# Substitutions in a minibinder against a Rhodocyclus DUF3240 protein

The target was a DUF3240 domain-containing protein from Rhodocyclus, possibly a single domain of it.

Target sequence: MKQPDVCLSLVAANEVGEMISDVLLEQDDIVRRFGTHAIDAHGSRVGFTSVSEHVRGRAQRVKFELLMANEDTPRILDALRERLPSAEITYWVTPLLAYGRLE

Starting binder sequence: QSRLFIIPIRSEAGIPRAAAERLERYVAANGGDEVFVDNAQAQVYVLAPPDGTRLTQADLAALVERLLEEAR

In silico complex, binder last:
């Protein structure tokens, strides 16, 4: 396994979360585990899918966080585009200062 | 190359919905694209296009702090 040096964040509608999980687990040479939690999306460019979201101008989404080698980012994004071509997935990549396991 | 701003939420209660809406309006008025509020990790993420944005880290951080103070 390569040394992780970035965190890849993915934000998507809750409805596609299980399919995202499936894609990530298939890339087991890149991703051993990932975290998920809820995040709120705000603004006129957010793809609102319900009347409640349109009225409130707010959408609850799921955020995935993956610790991985940045050189593998294109492969993860390509796999997501291929499996989920209609999903609106927003992503960003942040550097890690350090990574390790405490022993 | 898109711009990413990460602003800490320095409040145990997180950012109130009304404050998040005011932040989004400021972001949109200054050329930003999206605002994500992550109360679980106490951070706001602001995405903007590579050019044409007037947003800065300092102005966003100051605005978030002001909005949190007003909500107390």
């Amino acid at each position: 396994m390569k040394q992780p040096d970035v965190c890849l964040s993915l934000v998507a509608a809750n409805e596609v979360g299980e399919m995202i999980s499936d894609v990530l687990l298939e890339q087991d040479d890149i991703v051993r585990r990932f975290g998920t939690h809820a995040i709120d999306a705000h603004g006129s460019r957010v793809g609102f899918t319900s009347v409640s979201e349109h009225v409130r101008g707010r959408a609850q989404r799921v955020k995935f966080e993956l610790l991985m080698a940045n050189e593998d980012t294109p492969r993860i994004l390509d796999a997501l585009r291929e499996r989920l071509p209609s999903a609106e997935i927003t992503y960003w990549v942040t550097p890690l200062l350090a990574y390790g396991r405490l022993e | 190359q898109s711009r990413l701003f990460i602003i800490p939420i320095r409040s145990e209660a997180g950012i109130p919905r009304a404050a998040a809406e005011r932040l989004e309006r400021y972001v949109a008025a200054n050329g930003g694209d999206e605002v994500f509020v992550d109360n679980a990790q106490a951070q706001v993420y602001v995405l903007a296009p590579p050019d044409g944005t007037r947003l800065t880290q300092a102005d966003l951080a100051a605005l978030v702090e002001r909005l949190l103070e007003e909500a107390r």

All structures and binding outcomes reported here were computed predictions rather than measurements.

## 1. E34Y and F36V

Judged against the starting design, E34Y with F36V conferred greatly diminished predicted binding, and neither was kept. In the binder's second strand, Glu34 had only grazed the target, whereas Phe36 had rested on target Val11, Ile39, Ala41, Thr90 and Trp92. Valine was probably too small to cover this largely hydrophobic patch, but the variant could not be placed reliably, and Tyr34 may have contributed.

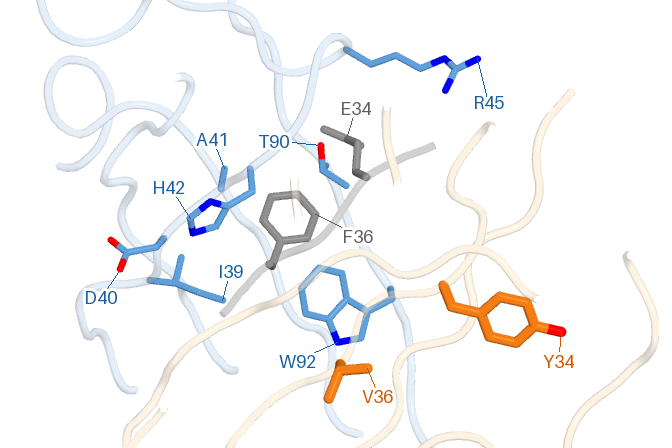
F36V and E34Y laid onto the earlier pose near target Ile39, His42 and Trp92, with old side chains gray, new ones orange and target residues blue. In every panel, a dashed line is a polar contact in that particular model; the text follows the consensus of the predictions, so the two can differ.

## 2. A28R and Y45I

With A28R and Y45I, the complex was predicted to form more readily, and both were carried forward. Binder position 28, in the first helix, made no consistent contact as either residue. In the third strand, Tyr45 had packed against target Ile39, Lys63 and Trp92 and hydrogen-bonded to Lys63; the smaller, nonpolar Ile45 retained only Trp92. The contacts did not explain the gain.

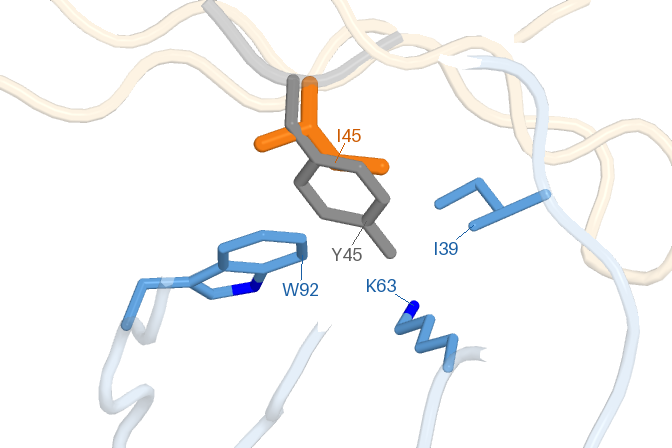
Y45I beside target Ile39, Lys63 and Trp92.

## 3. E34D and F36L

The E34D/F36L variant was a worse predicted binder than the running best and was discarded. Binder Leu36 still met target Ile39, Ala41 and Trp92 but did not reach Val11 or Thr90, suggesting that hydrophobicity alone could not replace the broad ring. Binder Asp34 remained peripheral, and binder Gln43 gained a hydrogen bond to target Lys63.

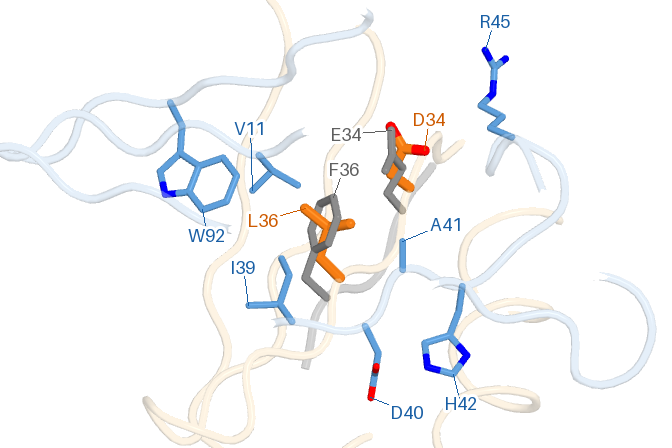
F36L and E34D near target Val11, Ile39, Arg45 and Trp92.

## 4. D38S and L47S

D38S with L47S sharply reduced predicted binding, so the running best stood. Binder Asp38, in the second strand, had hydrogen-bonded to target His37, packed against His37 and Ile39, and formed a salt bridge with Lys63. Binder Leu47, in the third strand, had only brushed target Thr90 and Trp92. No dependable pose emerged. Losing the aspartate's charge was a plausible cause, although a polar Ser47 might also have destabilized the binder's sheet.

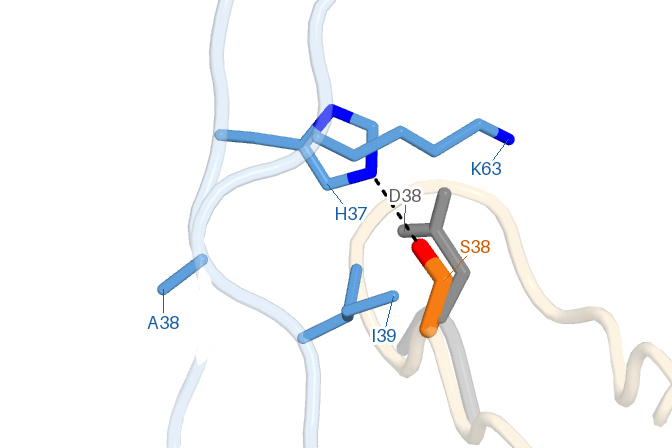
D38S beside target His37, Ile39 and Lys63.

## 5. E21R and F36I

With E21R and F36I, the modelled complex formed less readily, and neither was adopted. Reversing the charge at binder position 21, in the first helix, removed a salt bridge to target Arg56. Binder Ile36 kept target Val11, Ile39 and Trp92 but lost Ala41 and Thr90, and the backbone hydrogen bond between binder Val37 and target Asp40 disappeared. New hydrogen bonds from binder Glu34 and Gln43 to target Thr90 and Lys63, respectively, apparently did not compensate.

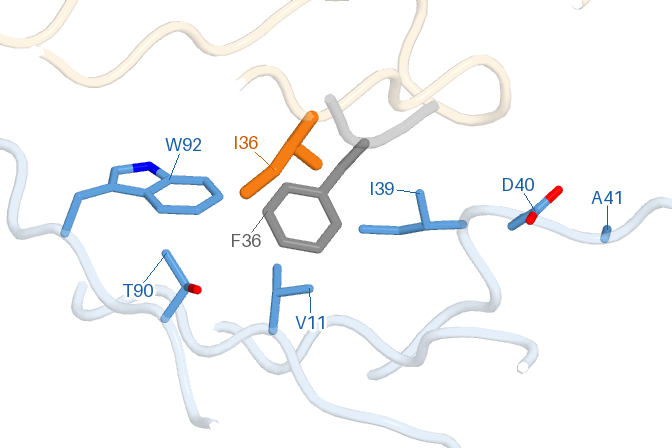
F36I among target Val11, Ile39, Ala41, Thr90 and Trp92.

## 6. F36V and V37M

The F36V/V37M variant was predicted to bind less well than the running best and was set aside. Binder Val36 packed only against target Trp92, while Met37 lost the valine's backbone bond to target Asp40 and its packing on His42. The pose shifted: binder Glu34 engaged target Arg61 and Thr90, but binder Val35 lost its backbone bond to target His42, and binder Glu24 its packing there. Poorer side-chain fit may have disrupted the pairing of binder and target strands.

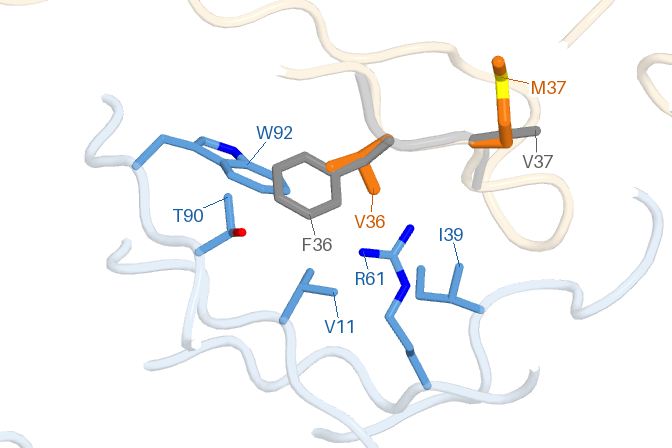
F36V and V37M near target Ile39, Arg61 and Trp92, with the old binder laid onto the new pose.

## 7. D33E and E34Q

Judged against the running best, D33E with E34Q conferred improved predicted binding, and both were carried forward. In the second strand, binder Asp33 had formed a salt bridge with target Arg45, which Glu33 merely skimmed. Binder Gln34 turned a marginal contact into a hydrogen bond with the backbone of target His42. An amide can donate such a bond where a carboxylate cannot, which may have helped, although neither substitution was tested alone.

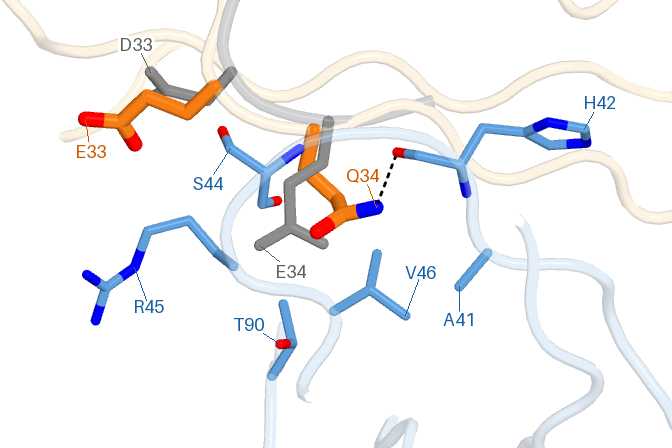
E34Q and D33E near target His42, Arg45 and Thr90.

## 8. E24K and R28N

With E24K and R28N in the first helix, the complex was expected to form less readily, and both were dropped. Binder Glu24 had lain against target His42 and Gly43; Lys24 kept only His42. Binder Asn28 lost the arginine's faint contact with Gly43. The helix may have sat less snugly against this loop, and asparagine is also a poor helix former.

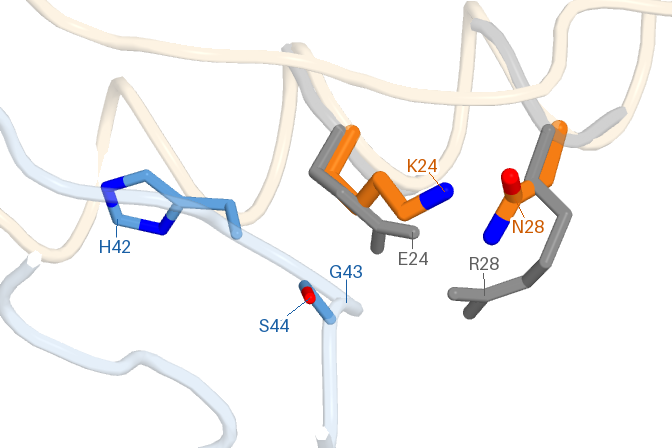
E24K and R28N beside target His42, Gly43 and Ser44.

## 9. V35L and L47F

The V35L/L47F variant was a worse binder than the running best in the prediction and was not retained. Binder Leu35 preserved the backbone bond to target His42 and added packing against it, while binder Phe47 turned light contact with target Thr90 and Trp92 into full packing. These added contacts did not explain the decline.

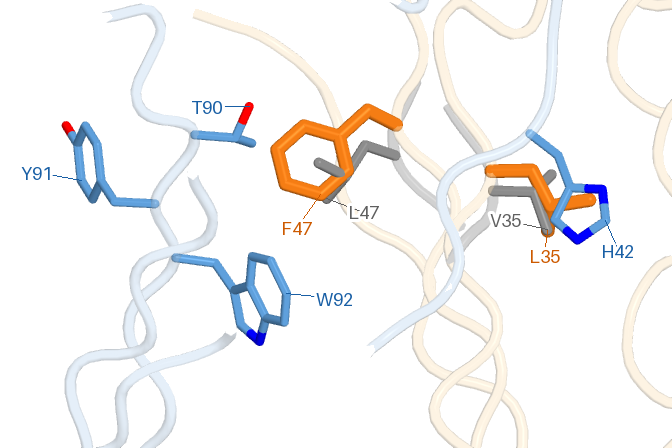
V35L and L47F near target His42, Thr90 and Trp92.

## 10. R28Y and Q34H

R28Y with Q34H conferred much weaker predicted binding, leaving the running best unchanged. Binder Tyr28 gained packing against target Gly43 and Arg45, and binder Leu47 against target Trp92. Binder His34, however, lost the hydrogen bond to the target His42 backbone and only grazed Thr90. The rings may have suited this edge of the interface poorly, but their effects could not be separated.

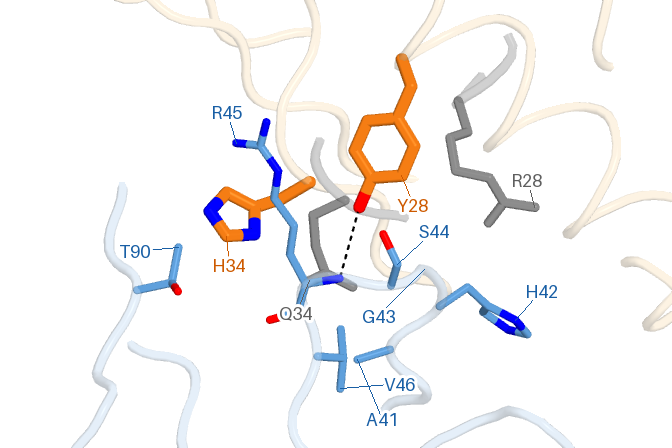
R28Y and Q34H near target His42, Gly43, Arg45 and Thr90.

## 11. L4H and E24R

With L4H and E24R, the modelled complex formed far less readily, and neither was kept. Binder His4, in the first strand, still lay against target Trp92, and binder Arg24 still met target His42 and Gly43. Binder Leu47 also gained packing on Trp92. The contacts therefore gave no explanation, though a polar ring beside the hydrophobic patch or a positive charge near target Arg45 might have been unfavorable.

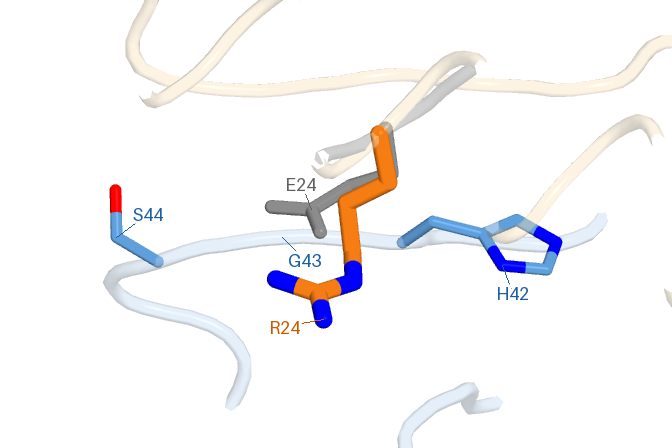
E24R beside target His42, Gly43 and Ser44.

## 12. I6N and E33K

The I6N/E33K variant was predicted to be a far worse binder than the running best and was discarded. Binder Ile6, in the first strand, and Glu33 had lightly touched target Thr94 and Arg45, respectively; neither replacement held a contact. Such small losses hardly accounted for the drop. Lys33 may have been repelled by Arg45, or Asn6 may have weakened the binder's fold.

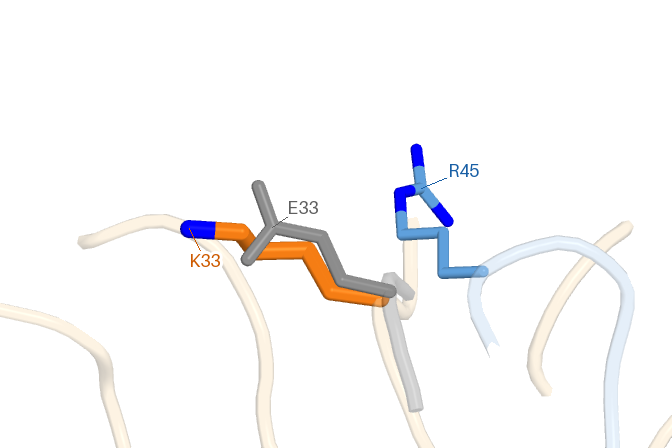
E33K beside target Arg45.

## 13. V37M and D38E

V37M with D38E greatly diminished predicted binding, and both were rejected. Binder Val37 had paired with the target Asp40 backbone and rested on His42, while binder Asp38 had engaged target His37 and Lys63. The new complex could not be modelled with confidence. Glutamate preserved the charge, so its extra length may have mattered, as may the loss of a branched, strand-favoring valine.

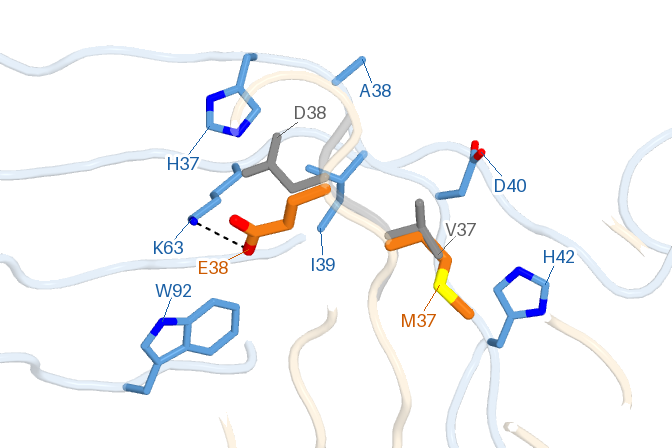
D38E and V37M near target His37, Asp40, His42 and Lys63.

## 14. Q34E and Q41H

With Q34E and Q41H, the complex was predicted to form about as readily, and the running best stayed. Binder Glu34 gave up the hydrogen bond to the target His42 backbone. In the loop after the second strand, binder Gln41 had packed against target His37 and hydrogen-bonded to Lys63 and Glu65; His41 bonded to and packed against Glu65 alone. The lost contacts thus appeared dispensable, unless the substitutions offset each other.

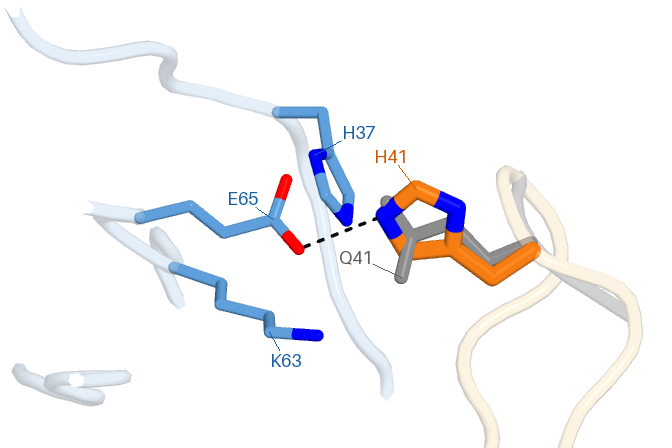
Q41H beside target His37, Lys63 and Glu65.

## 15. E24F and F36Q

The E24F/F36Q variant was a much poorer predicted binder than the running best, yielded no reliable pose and was dropped. Glutamine put a polar amide where the binder's Phe36 had covered the hydrophobic patch around target Ile39 and Trp92, a likely mismatch. The bulky binder Phe24, replacing a glutamate beside target His42 and Gly43, may have added to the loss.

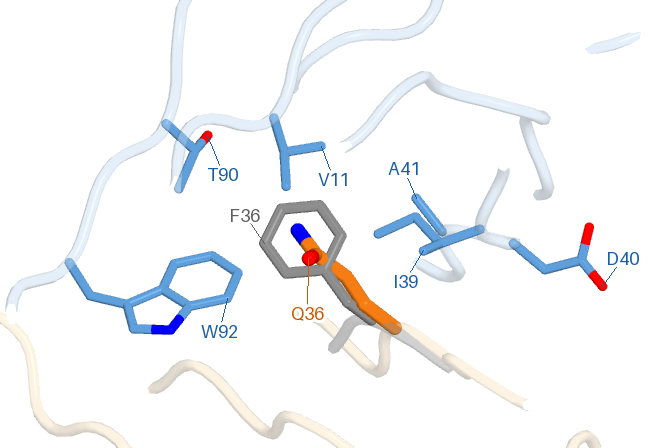
F36Q among target Val11, Ile39, Ala41, Thr90 and Trp92.

## 16. E24N and D38E

E24N with D38E conferred markedly diminished predicted binding, and neither was adopted. The binder again lacked a well-defined position. This recurrence with D38E suggested that the site between target His37 and Lys63 favored the shorter acid. However, the binder's Glu24, which had packed against target His42 and Gly43, was also replaced, and every variant altering it had fared worse.

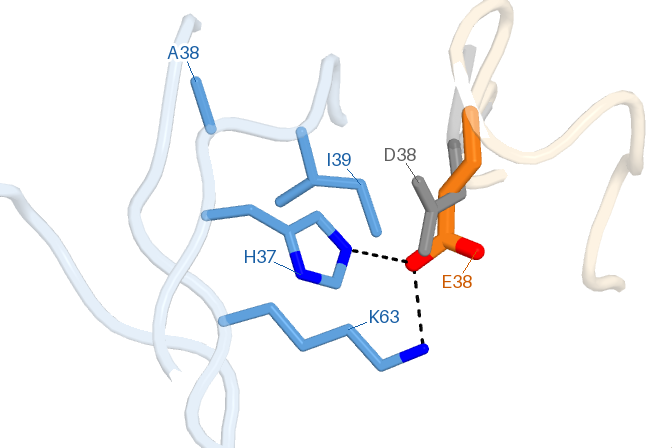
D38E beside target His37, Ile39 and Lys63.

## 17. R17D and N39R

With R17D and N39R, the complex was predicted to form more readily, and both were carried forward. Binder Arg17, in the first helix, had sat near the like-charged target Arg56 and Arg58. Asp17 instead packed against Arg58 and formed a salt bridge with it, though it lay near target Asp40. In the loop after the second strand, binder Arg39 replaced the asparagine's slight contact with Asp40 with a salt bridge. Better charge matching probably explained the joint gain.

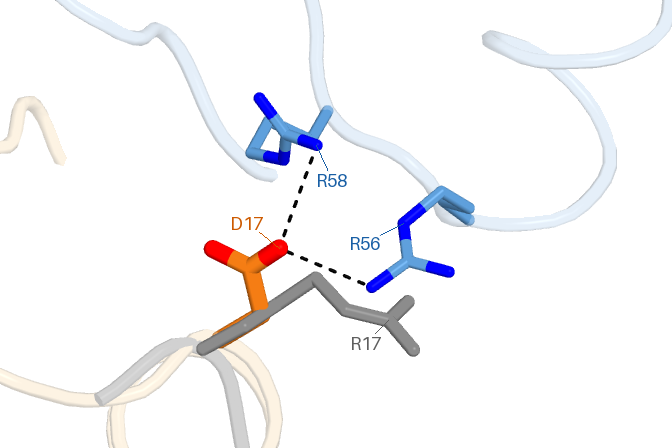
R17D beside target Arg56 and Arg58.

## 18. A20R and Q41E

The A20R/Q41E variant was predicted to bind far worse than the running best and was not kept. Binder Glu41 still packed against target His37 but lost its hydrogen bonds to Lys63 and Glu65, and probably repelled the latter. In the first helix, binder Arg20 kept the alanine's packing on target His42 and added a hydrogen bond. Its bulk may have nudged the helix, since binder Asp17 and Glu24 lost packing against target Arg58 and Gly43, respectively.

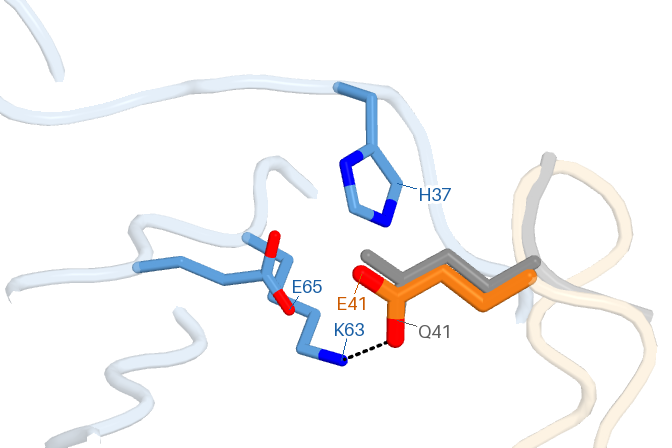
Q41E beside target His37, Lys63 and Glu65.

## Final design

The best design overall was variant 17, carrying R17D, A28R, D33E, E34Q, N39R and Y45I. It was predicted to bind far better than the starting design, with a confidently modelled interface.

Final binder sequence: QSRLFIIPIRSEAGIPDAAAERLERYVRANGGEQVFVDRAQAQVIVLAPPDGTRLTQADLAALVERLLEEAR

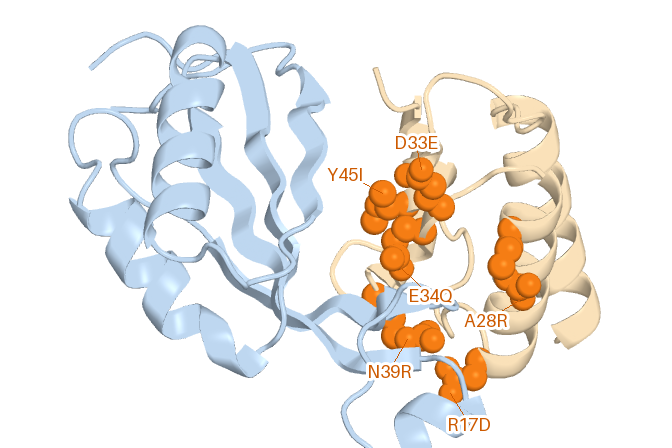
The whole final complex, with the target pale blue, the binder pale orange and side chains that differ from the start as orange spheres.

## What the predictions favored

Because substitutions came in pairs, preferences at single positions remained inferences. The predictions favored a binder strand paired through Val35 and Val37 with the target backbone at His42 and Asp40. Binder position 36 called for a broad aromatic side chain over the patch around target Ile39 and Trp92, with hydrophobic Leu4 and Ile45 alongside. Position 38 favored a short acid between target His37 and Lys63.

Around this core, the predictions favored an acid at binder position 17 facing target Arg58, a base at 39 facing target Asp40, and a neutral hydrogen-bonding residue at 41. Binder Ala20, Glu24 and Gln34 suited the region around target His42, although the Gln34 hydrogen bond did not appear essential.

Changes to avoid, on these predictions, were smaller or polar residues at binder position 36, replacement of Glu24, Val37 or Asp38, positive charge at 21 or 33, and an acid at 41 beside target Glu65. Added packing alone did not ensure better predicted binding.